# Side-chain replacements in an antibody Fv directed at a LEA-2 domain protein

The starting design is an antibody Fv modelled against strands and nearby loops of a late embryogenesis abundant protein, LEA-2 subgroup, from Camelineae. All structures and binding outcomes here are computed, not measured.

Target: MVRSNDVKFQVYDVELTHFDLESNNNLQYSLSLNLSIRNSKSSIGIHYDRFEATVYYMNQRLGAVPMPLFYLGSKSTTLLRALFEGQTLVLLNGNERKKFEDDQKTGVYRIDLKLSINFRVMVLHLVTWPMKPIVRCHLKIPLALGSSNSNGRFDFQSTRCHVGF

Starting design: VH: EVQLQQSGVELVRAGSSVKMSCKASGYTFTSYYMNWVKQRPGQGLEWIGYNLVSTGYTTYNEKFKGKTTLTVDKSSNTAYMQLRSLTSEDSAVYFCARDAEYLPPGILEYWGQGTTLTVSS VL: DIQMTQIPSSLSASLGDRVSISCRASQDINGFLNWYQQKPDGTIKLLIYFTSNLLSGVPSRFSGSGSGTDYSLTISNLEQEDIATYFCQQDFKRTVTFGGGTKLEIK

The predicted pose of the binder on its target:
Amino acid sequence: MVRSNDVKFQVYDVELTHFDLESNNNLQYSLSLNLSIRNSKSSIGIHYDRFEATVYYMNQRLGAVPMPLFYLGSKSTTLLRALFEGQTLVLLNGNERKKFEDDQKTGVYRIDLKLSINFRVMVLHLVTWPMKPIVRCHLKIPLALGSSNSNGRFDFQSTRCHVGF
Amino acid sequence: EVQLQQSGVELVRAGSSVKMSCKASGYTFTSYYMNWVKQRPGQGLEWIGYNLVSTGYTTYNEKFKGKTTLTVDKSSNTAYMQLRSLTSEDSAVYFCARDAEYLPPGILEYWGQGTTLTVSS
Amino acid sequence: DIQMTQIPSSLSASLGDRVSISCRASQDINGFLNWYQQKPDGTIKLLIYFTSNLLSGVPSRFSGSGSGTDYSLTISNLEQEDIATYFCQQDFKRTVTFGGGTKLEIK
């Protein structure tokens, strides 16, 4: 019916404006993720009935936001922005603390995005049983430098996500 | 109902500074970006920059760095733009504009009515 | 740095006409192109985002198309309320640039 290569989820831009781990283990963060979602099939439409975006750092959940529900017709692409802001207690073991220090030195943080989705496929005006894909994206997100035209070392590379049914 | 109410007409002397306001209502002010756009008479639109209201993080069009300062006051749901060292080229209508929910910040869904600035010698 | 060229600069058409406005970017903008309407009283509203996505509440007689560097706005069955200036705008790679505008009048 719908296969993993029939839908494309891509993070094409990011903005990490705050990522501070305090001495009390409170991680303050502000992260914006820009997604493109494409239905590559010519004969089907997709109703998105549940859509939740969750971000993780070092396998610890930072936050989750519900996303709007929508219909995406055949051969169509839409955009979504997910904004994650808050603070979370994050307890890092020795290895994780070292990885955090490495990320801090490079200014590029390894952050994971999970999309939890329920959607239904429309074929010839008939709607199929719900499908519940899990979308996973492994992101290398540079901390925003605040100065345009600076010689910042890293640009975010657009990242195609893995779709699992 | 989303509304962006901008401050009134400004007539100022060259060389001075001006600070104009954009008061937001009908939505959660801290959940969106606030953009500013310049329109000179008979000309197109120029993007000045935006604030991410929750953090105060600001991105400027390079052309307007050093000329403008964008700030927000969360307690009054008001965004501000200050222009310094005014010249006749700064005479224009200035709009504030809010991004669309769940869309990239460069997609400007709601616009204020505009503030007209006239710079005299 | 991305320049937007909008053609024509002005346009006169009759009620019920179908009109198109062209917008060309100085480089590939990958569909990141939006359209705005500015009424004669100066008020501005968003019509279309990301090439062809019509904003809720915008009449279906408005449509957008294009790819790469070349984009267009089409208005079918022109109505009196469509008297306005229309702007294209790119938002590719965190840059924002507007076209010069197209003033539409009904003759």
């Amino acid at each position: 019916m719908v296969r993993s290569n029939d839908v494309k989820f891509q993070v094409y831009d990011v903005e990490l404006t705050h990522f501070d781990l305090e001495s009390n283990n409170n991680l303050q963060y502000s992260l914006s993720l820009n997604l493109s979602i494409r239905n590559s099939k010519s004969s089907i439409g997709i109703h998105y009935d549940r859509f939740e975006a969750t971000v993780y750092y070092m396998n610890q959940r930072l936050g989750a936001v519900p996303m709007p529900l929508f219909y995406l017709g055949s051969k169509s692409t839409t955009l979504l922005r997910a904004l994650f802001e808050g603070q979370t207690l994050v307890l890092l073991n020795g290895n994780e603390r070292k990885k955090f220090e490495d990320d801090q030195k490079t200014g590029v943080y390894r952050i994971d995005l999970k999309l939890s989705i329920n959607f239904r496929v429309m074929v010839l005006h008939l709607v199929t049983w719900p499908m519940k894909p899990i979308v996973r994206c492994h992101l290398k997100i540079p901390l925003a430098l605040g100065s345009s035209n600076s010689n910042g070392r890293f640009d975010f590379q657009s990242t195609r996500c893995h779709v699992g049914f | 109902e989303v509304q962006l109410q901008q401050s009134g007409v400004e007539l100022v002397r060259a060389g001075s500074s001006v600070k104009m306001s954009c008061k937001a209502s009908g939505y959660t002010f801290t959940s969106y970006y606030m953009n500013w756009v310049k329109q000179r008479p008979g000309q197109g639109l120029e993007w000045i920059g935006y604030n991410l209201v929750s953090t105060g993080y600001t991105t400027y069009n390079e052309k307007f760095k050093g000329k403008t300062t964008l700030t927000v006051d969360k307690s009054s749901n008001t965004a501000y733009m200050q222009l310094r060292s005014l010249t006749s080229e700064d005479s224009a209508v200035y709009f504030c504009a809010r991004d669309a929910e769940y869309l990239p910040p460069g997609i400007l869904e709601y616009w204020g009515q505009g503030t007209t600035l006239t710079v005299s010698s | 740095d991305i320049q937007m060229t909008q053609i024509p600069s002005s346009l006169s058409a009759s009620l019920g006409d179908r009109v198109s406005i062209s917008c060309r970017a100085s480089q590939d903008i990958n569909g990141f192109l939006n359209w705005y309407q500015q009424k004669p009283d100066g008020t501005i509203k968003l019509l279309i985002y990301f090439t062809s996505n019509l904003l809720s509440g915008v009449p279906s007689r408005f449509s957008g198309s294009g790819s790469g560097t070349d984009y267009s706005l089409t208005i079918s069955n022109l109505e009196q309320e469509d008297i306005a200036t229309y702007f294209c705008q790119q938002d590719f790679k965190r840059t924002v640039t507007f076209g010069g505008g197209t003033k539409l009048e009904i003759k």

H: and L: mark the antibody's heavy and light chains, each numbered sequentially; unprefixed residues belong to the target. CDR-H3 runs along L79 and R81, CDR-H2 lies near T17 and E85, and the light chain covers Y12, D13 and T77. Each step is compared with the reference, the best design so far.

## Step 1: T to Y at position H:55, P to E at position H:104

H:T55 in CDR-H2 grazes T17, S30 and E85, while H:P104 in CDR-H3 packs against N34 and L79. Predicted affinity is much lower after these replacements, and no reliable pose emerges. Glutamate may suit the nonpolar L79 poorly, though the tyrosine could also contribute.

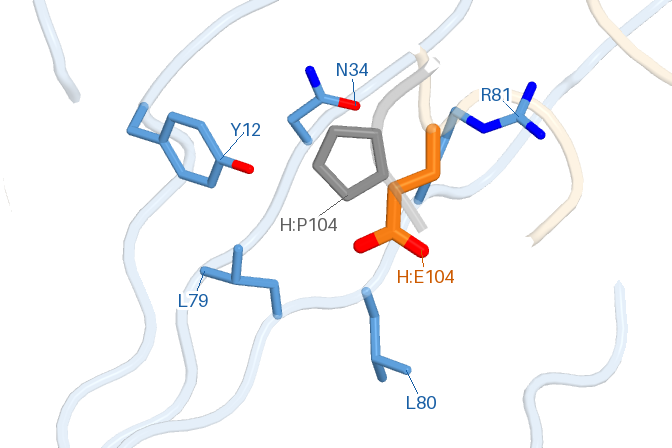
P to E at H:104, overlaid on the reference pose near N34 and L79, with the old side chain gray, the new orange and target residues blue. In every panel, a dashed line is a polar contact in that particular model; the text counts only contacts that most of the models share.

## Step 2: Y to T at position H:102, R to K at position L:94

H:Y102 rests on M67 and P68 and hydrogen-bonds to R81, backbone to backbone. L:R94 in CDR-L3 forms salt bridges with D13 and E15 and bonds to the V14 backbone. The pair is predicted to impair binding, and the pose is uncertain. Threonine lacks the ring, and lysine offers fewer hydrogen-bond donors than arginine; either could matter.

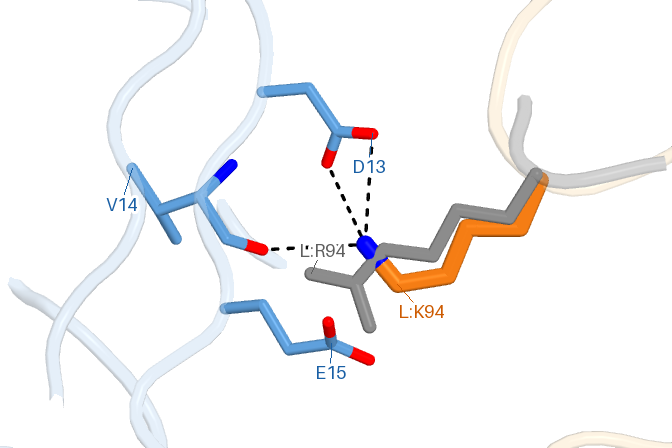
R to K at L:94, beside D13, V14 and E15.

## Step 3: G to D at position H:106

H:G106 in CDR-H3 has no lasting target contact. The replacement is expected to enhance affinity greatly, and becomes the reference. Aspartate makes no steady contact either. Elsewhere, H:T59 gains packing against S148 and framework residue L:Y49 bonds to T78, while H:Y33 loses its bond to E15. An indirect effect, perhaps a less flexible loop, is plausible.

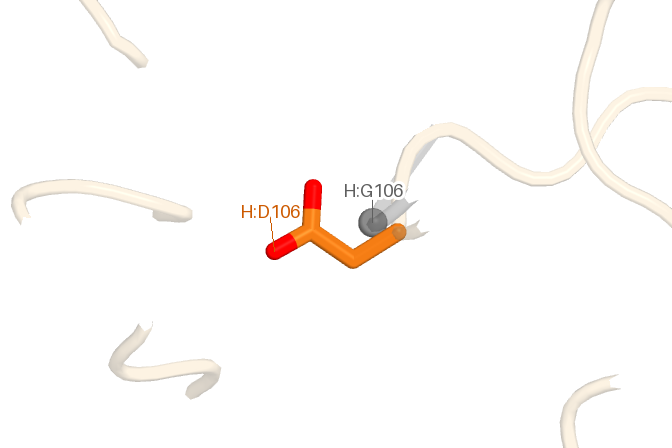
G to D at H:106, with no target residue near enough to draw.

## Step 4: T to Y at position H:58, P to S at position H:104

H:T58 brushes G146, and H:P104 sits against N34 and L79. This variant is far inferior by the score. The tyrosine gains packing and a backbone hydrogen bond with S147, but H:T59 leaves S148, and the serine only skims N34 and R81. Lost nonpolar packing against L79 may outweigh the additions.

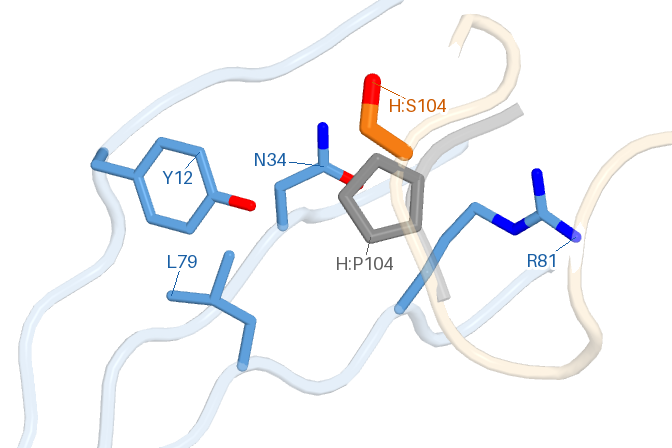
P to S at H:104, near N34, L79 and R81.

## Step 5: Y to W at position H:50, Y to R at position H:102

H:Y50 hydrogen-bonds to E15, and H:Y102 covers M67 and P68. Together the replacements are predicted to diminish binding sharply. Tryptophan, lacking the hydroxyl, scarcely reaches E15. Arginine keeps the P68 and R81 contacts and bonds to the P66 backbone, but gives up M67; H:T59 also leaves S148. The losses at E15 and M67 are both plausible causes.

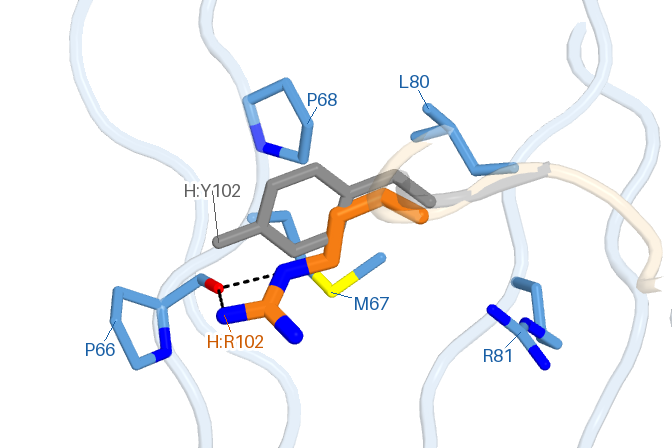
Y to R at H:102, beside P66, M67, P68 and R81.

## Step 6: L to R at position H:52, F to I at position L:32

H:L52 lies loosely near T17, S30, L83 and E85; L:F32 in CDR-L1 packs against Y12 and L79. The change is expected to reduce affinity. Arginine gains L83 packing and a salt bridge with E85, and isoleucine keeps its predecessor's partners. Among other shifts, however, H:L103 and H:P104 lose hold of L79, which may cost more than the salt bridge returns.

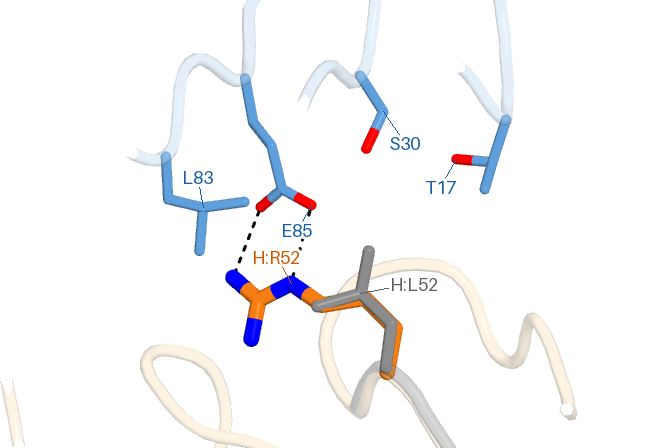
L to R at H:52, near T17, L83 and E85.

## Step 7: P to L at position H:104, Y to K at position L:49

H:P104 contacts N34 and L79, and L:Y49 hydrogen-bonds to T78. Binding is predicted to be severely impaired, with no dependable pose. Leucine is nonpolar, so proline's shape may matter too, although removing the tyrosine could equally be responsible.

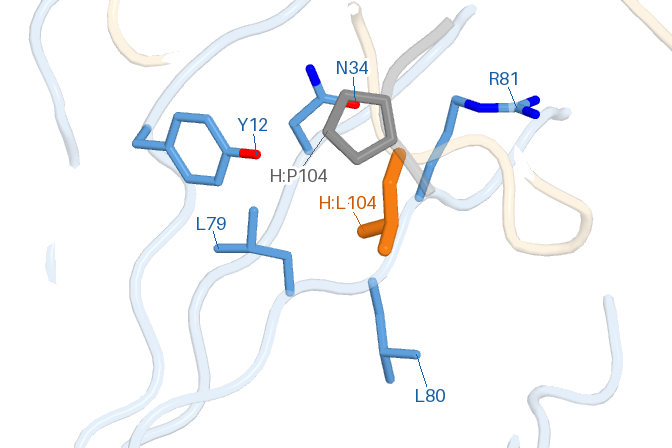
P to L at H:104, overlaid on the reference pose near N34 and L79.

## Step 8: T to I at position H:59, P to R at position H:104

H:T59 touches S148, while H:P104 meets N34 and L79. Predicted affinity is far lower, and the complex cannot be placed with confidence. A long, charged arginine probably fits the proline's site badly, but its effect is not separable from the isoleucine's.

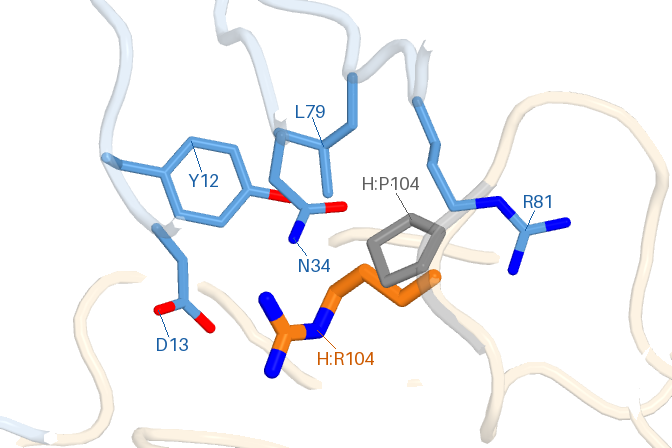
P to R at H:104, near D13, N34 and L79.

## Step 9: E to Q at position H:101, P to R at position H:105

Within CDR-H3, H:E101 makes no persistent contact and H:P105 grazes N34 and R81. The pair is predicted to boost binding and is carried forward. Arginine forms a salt bridge with E15, glutamine brushes R81, and the H:A100 backbone bonds to R81. Packing of H:L103 against L79 and of L:R94 against E15 is lost. Both replacements make the loop more positive, which likely suits the acidic E15.

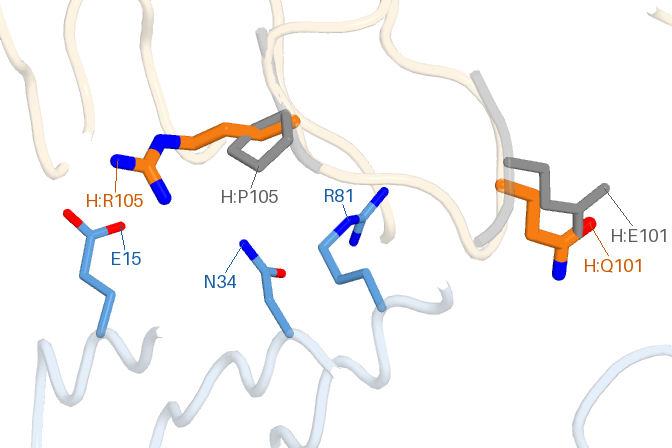
P to R at H:105 and E to Q at H:101, with E15, N34 and R81.

## Step 10: Y to N at position H:33, P to W at position H:104

H:Y33 in CDR-H1 leans on R81, and H:P104 on N34 and L79. These replacements are expected to reduce affinity substantially, and leave the pose unresolved. Tryptophan may crowd the proline's site, while asparagine offers R81 much less surface.

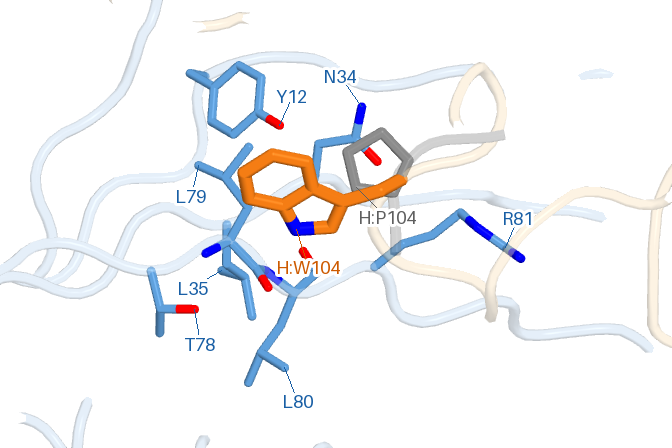
P to W at H:104, overlaid on the reference pose near N34, L79 and R81.

## Step 11: D to M at position H:99, Y to E at position H:102

H:D99 forms a salt bridge with R81; H:Y102 lies against M67 and P68. By the score the variant is markedly inferior, and no trustworthy pose is found. Methionine cannot pair with a charge and glutamate is a poor partner for a nonpolar loop, so both may contribute.

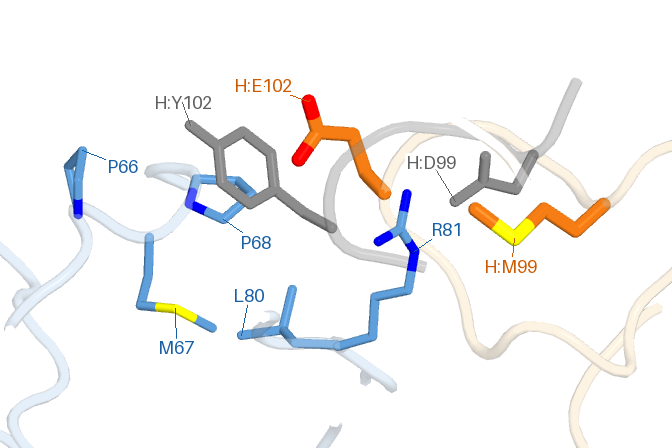
Y to E at H:102 and D to M at H:99, with M67, P68 and R81.

## Step 12: N to S at position L:53

L:N53 in CDR-L2 lightly touches T77 and T78. Predicted affinity is essentially unchanged, so the reference stays. The shorter serine has no steady contact, suggesting that asparagine contributes little in this design.

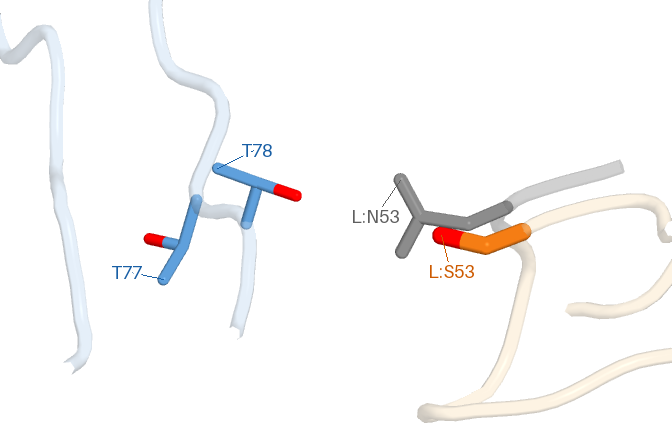
N to S at L:53, near T77 and T78.

## Step 13: L to F at position H:52, L to Q at position H:103

H:L52 skims T17, S30, L83 and E85, and the H:L103 backbone bonds to R81. Binding is predicted to diminish greatly, and the model settles on no clear pose. Glutamine could in principle keep a backbone bond, so the contacts do not explain the result.

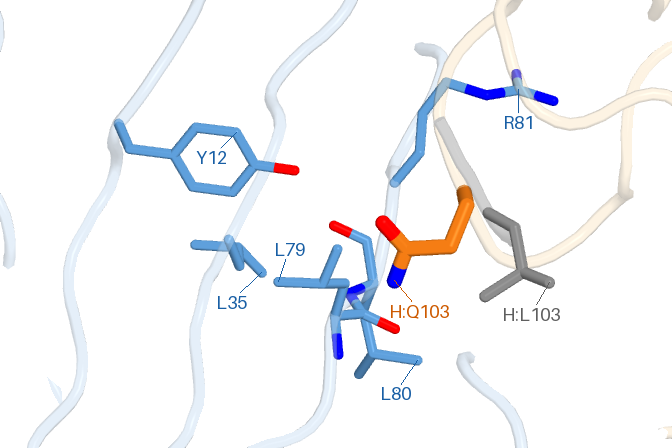
L to Q at H:103, overlaid on the reference pose near L79 and R81.

## Step 14: F to H at position L:50

L:F50 in CDR-L2 packs against T77 and L79. This single replacement is predicted to impair binding strongly. Histidine retains L79 but loses T77, and H:Y102 comes off M67, while CDR-H2 gains contacts with E15, G146 and S147. The patch appears to prefer the larger, less polar phenyl ring.

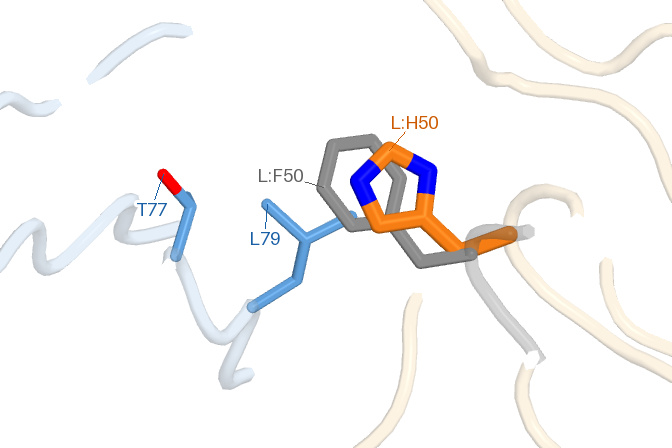
F to H at L:50, beside T77 and L79.

## Step 15: F to R at position H:29, Y to R at position H:57

H:F29 in CDR-H1 makes no regular target contact; H:Y57 in CDR-H2 packs against T17, A144 and G146. Predicted affinity is higher, and both replacements are kept. H:R57 retains G146 and forms a salt bridge with E15, whereas H:R29 stays clear of the target. L:N53 now engages T77 and T78, though the contacts of H:Y33 with R81, H:Y50 with E15 and H:S54 with E85 lapse. Charge pairing at E15 is a likely reason, but neither replacement is tested alone.

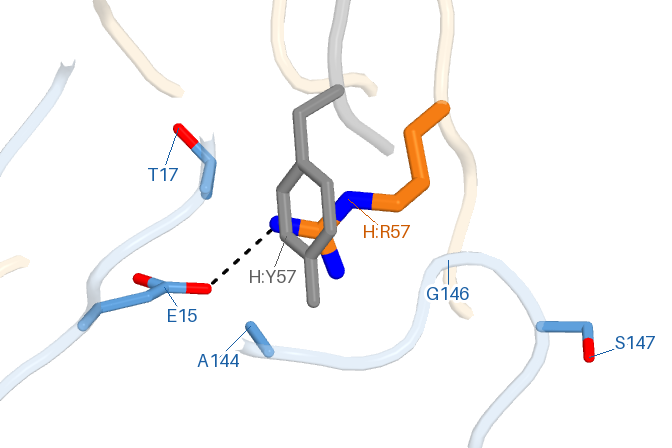
Y to R at H:57, near E15, T17 and G146.

## Final design

The best design comes from step 15 and carries H:R29, H:R57, H:Q101, H:R105 and H:D106. Its interface is modelled confidently, and its predicted affinity is far higher than that of the starting design.

Final sequence: VH: EVQLQQSGVELVRAGSSVKMSCKASGYTRTSYYMNWVKQRPGQGLEWIGYNLVSTGRTTYNEKFKGKTTLTVDKSSNTAYMQLRSLTSEDSAVYFCARDAQYLPRDILEYWGQGTTLTVSS VL: DIQMTQIPSSLSASLGDRVSISCRASQDINGFLNWYQQKPDGTIKLLIYFTSNLLSGVPSRFSGSGSGTDYSLTISNLEQEDIATYFCQQDFKRTVTFGGGTKLEIK

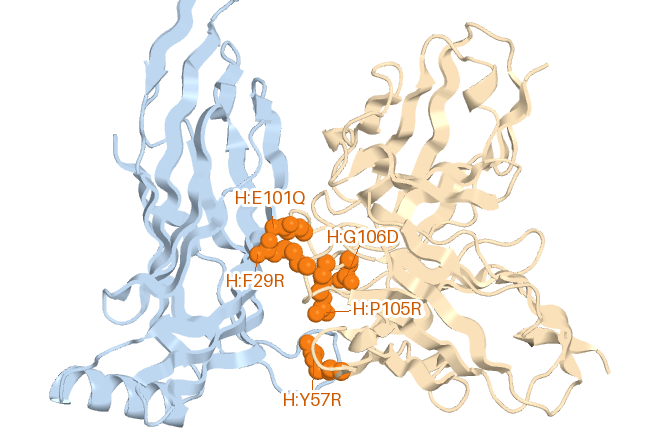
The final complex, with the target pale blue, the binder pale orange and side chains differing from the start as orange spheres.

## What the target asks of a binder

The predictions favor positive charge facing the acidic strand: H:R57 and H:R105 at E15, and L:R94 at D13. R81 is met by the acidic H:D99 and by the backbone of H:A100, H:Y102 and H:L103. Rings suit the less polar surfaces, with H:Y102 on M67 and P68, L:F32 on Y12 and L79, and L:F50 and H:P104 around L79. Aspartate is strongly favored over glycine at H:106, despite making no steady contact.

The predictions argue against histidine at L:50 and against replacing H:P104 or H:Y102, although those last two are only ever changed alongside another residue. New contacts at the rim, such as with E85 or S147, accompany lower predicted affinity when packing around L79 is also lost.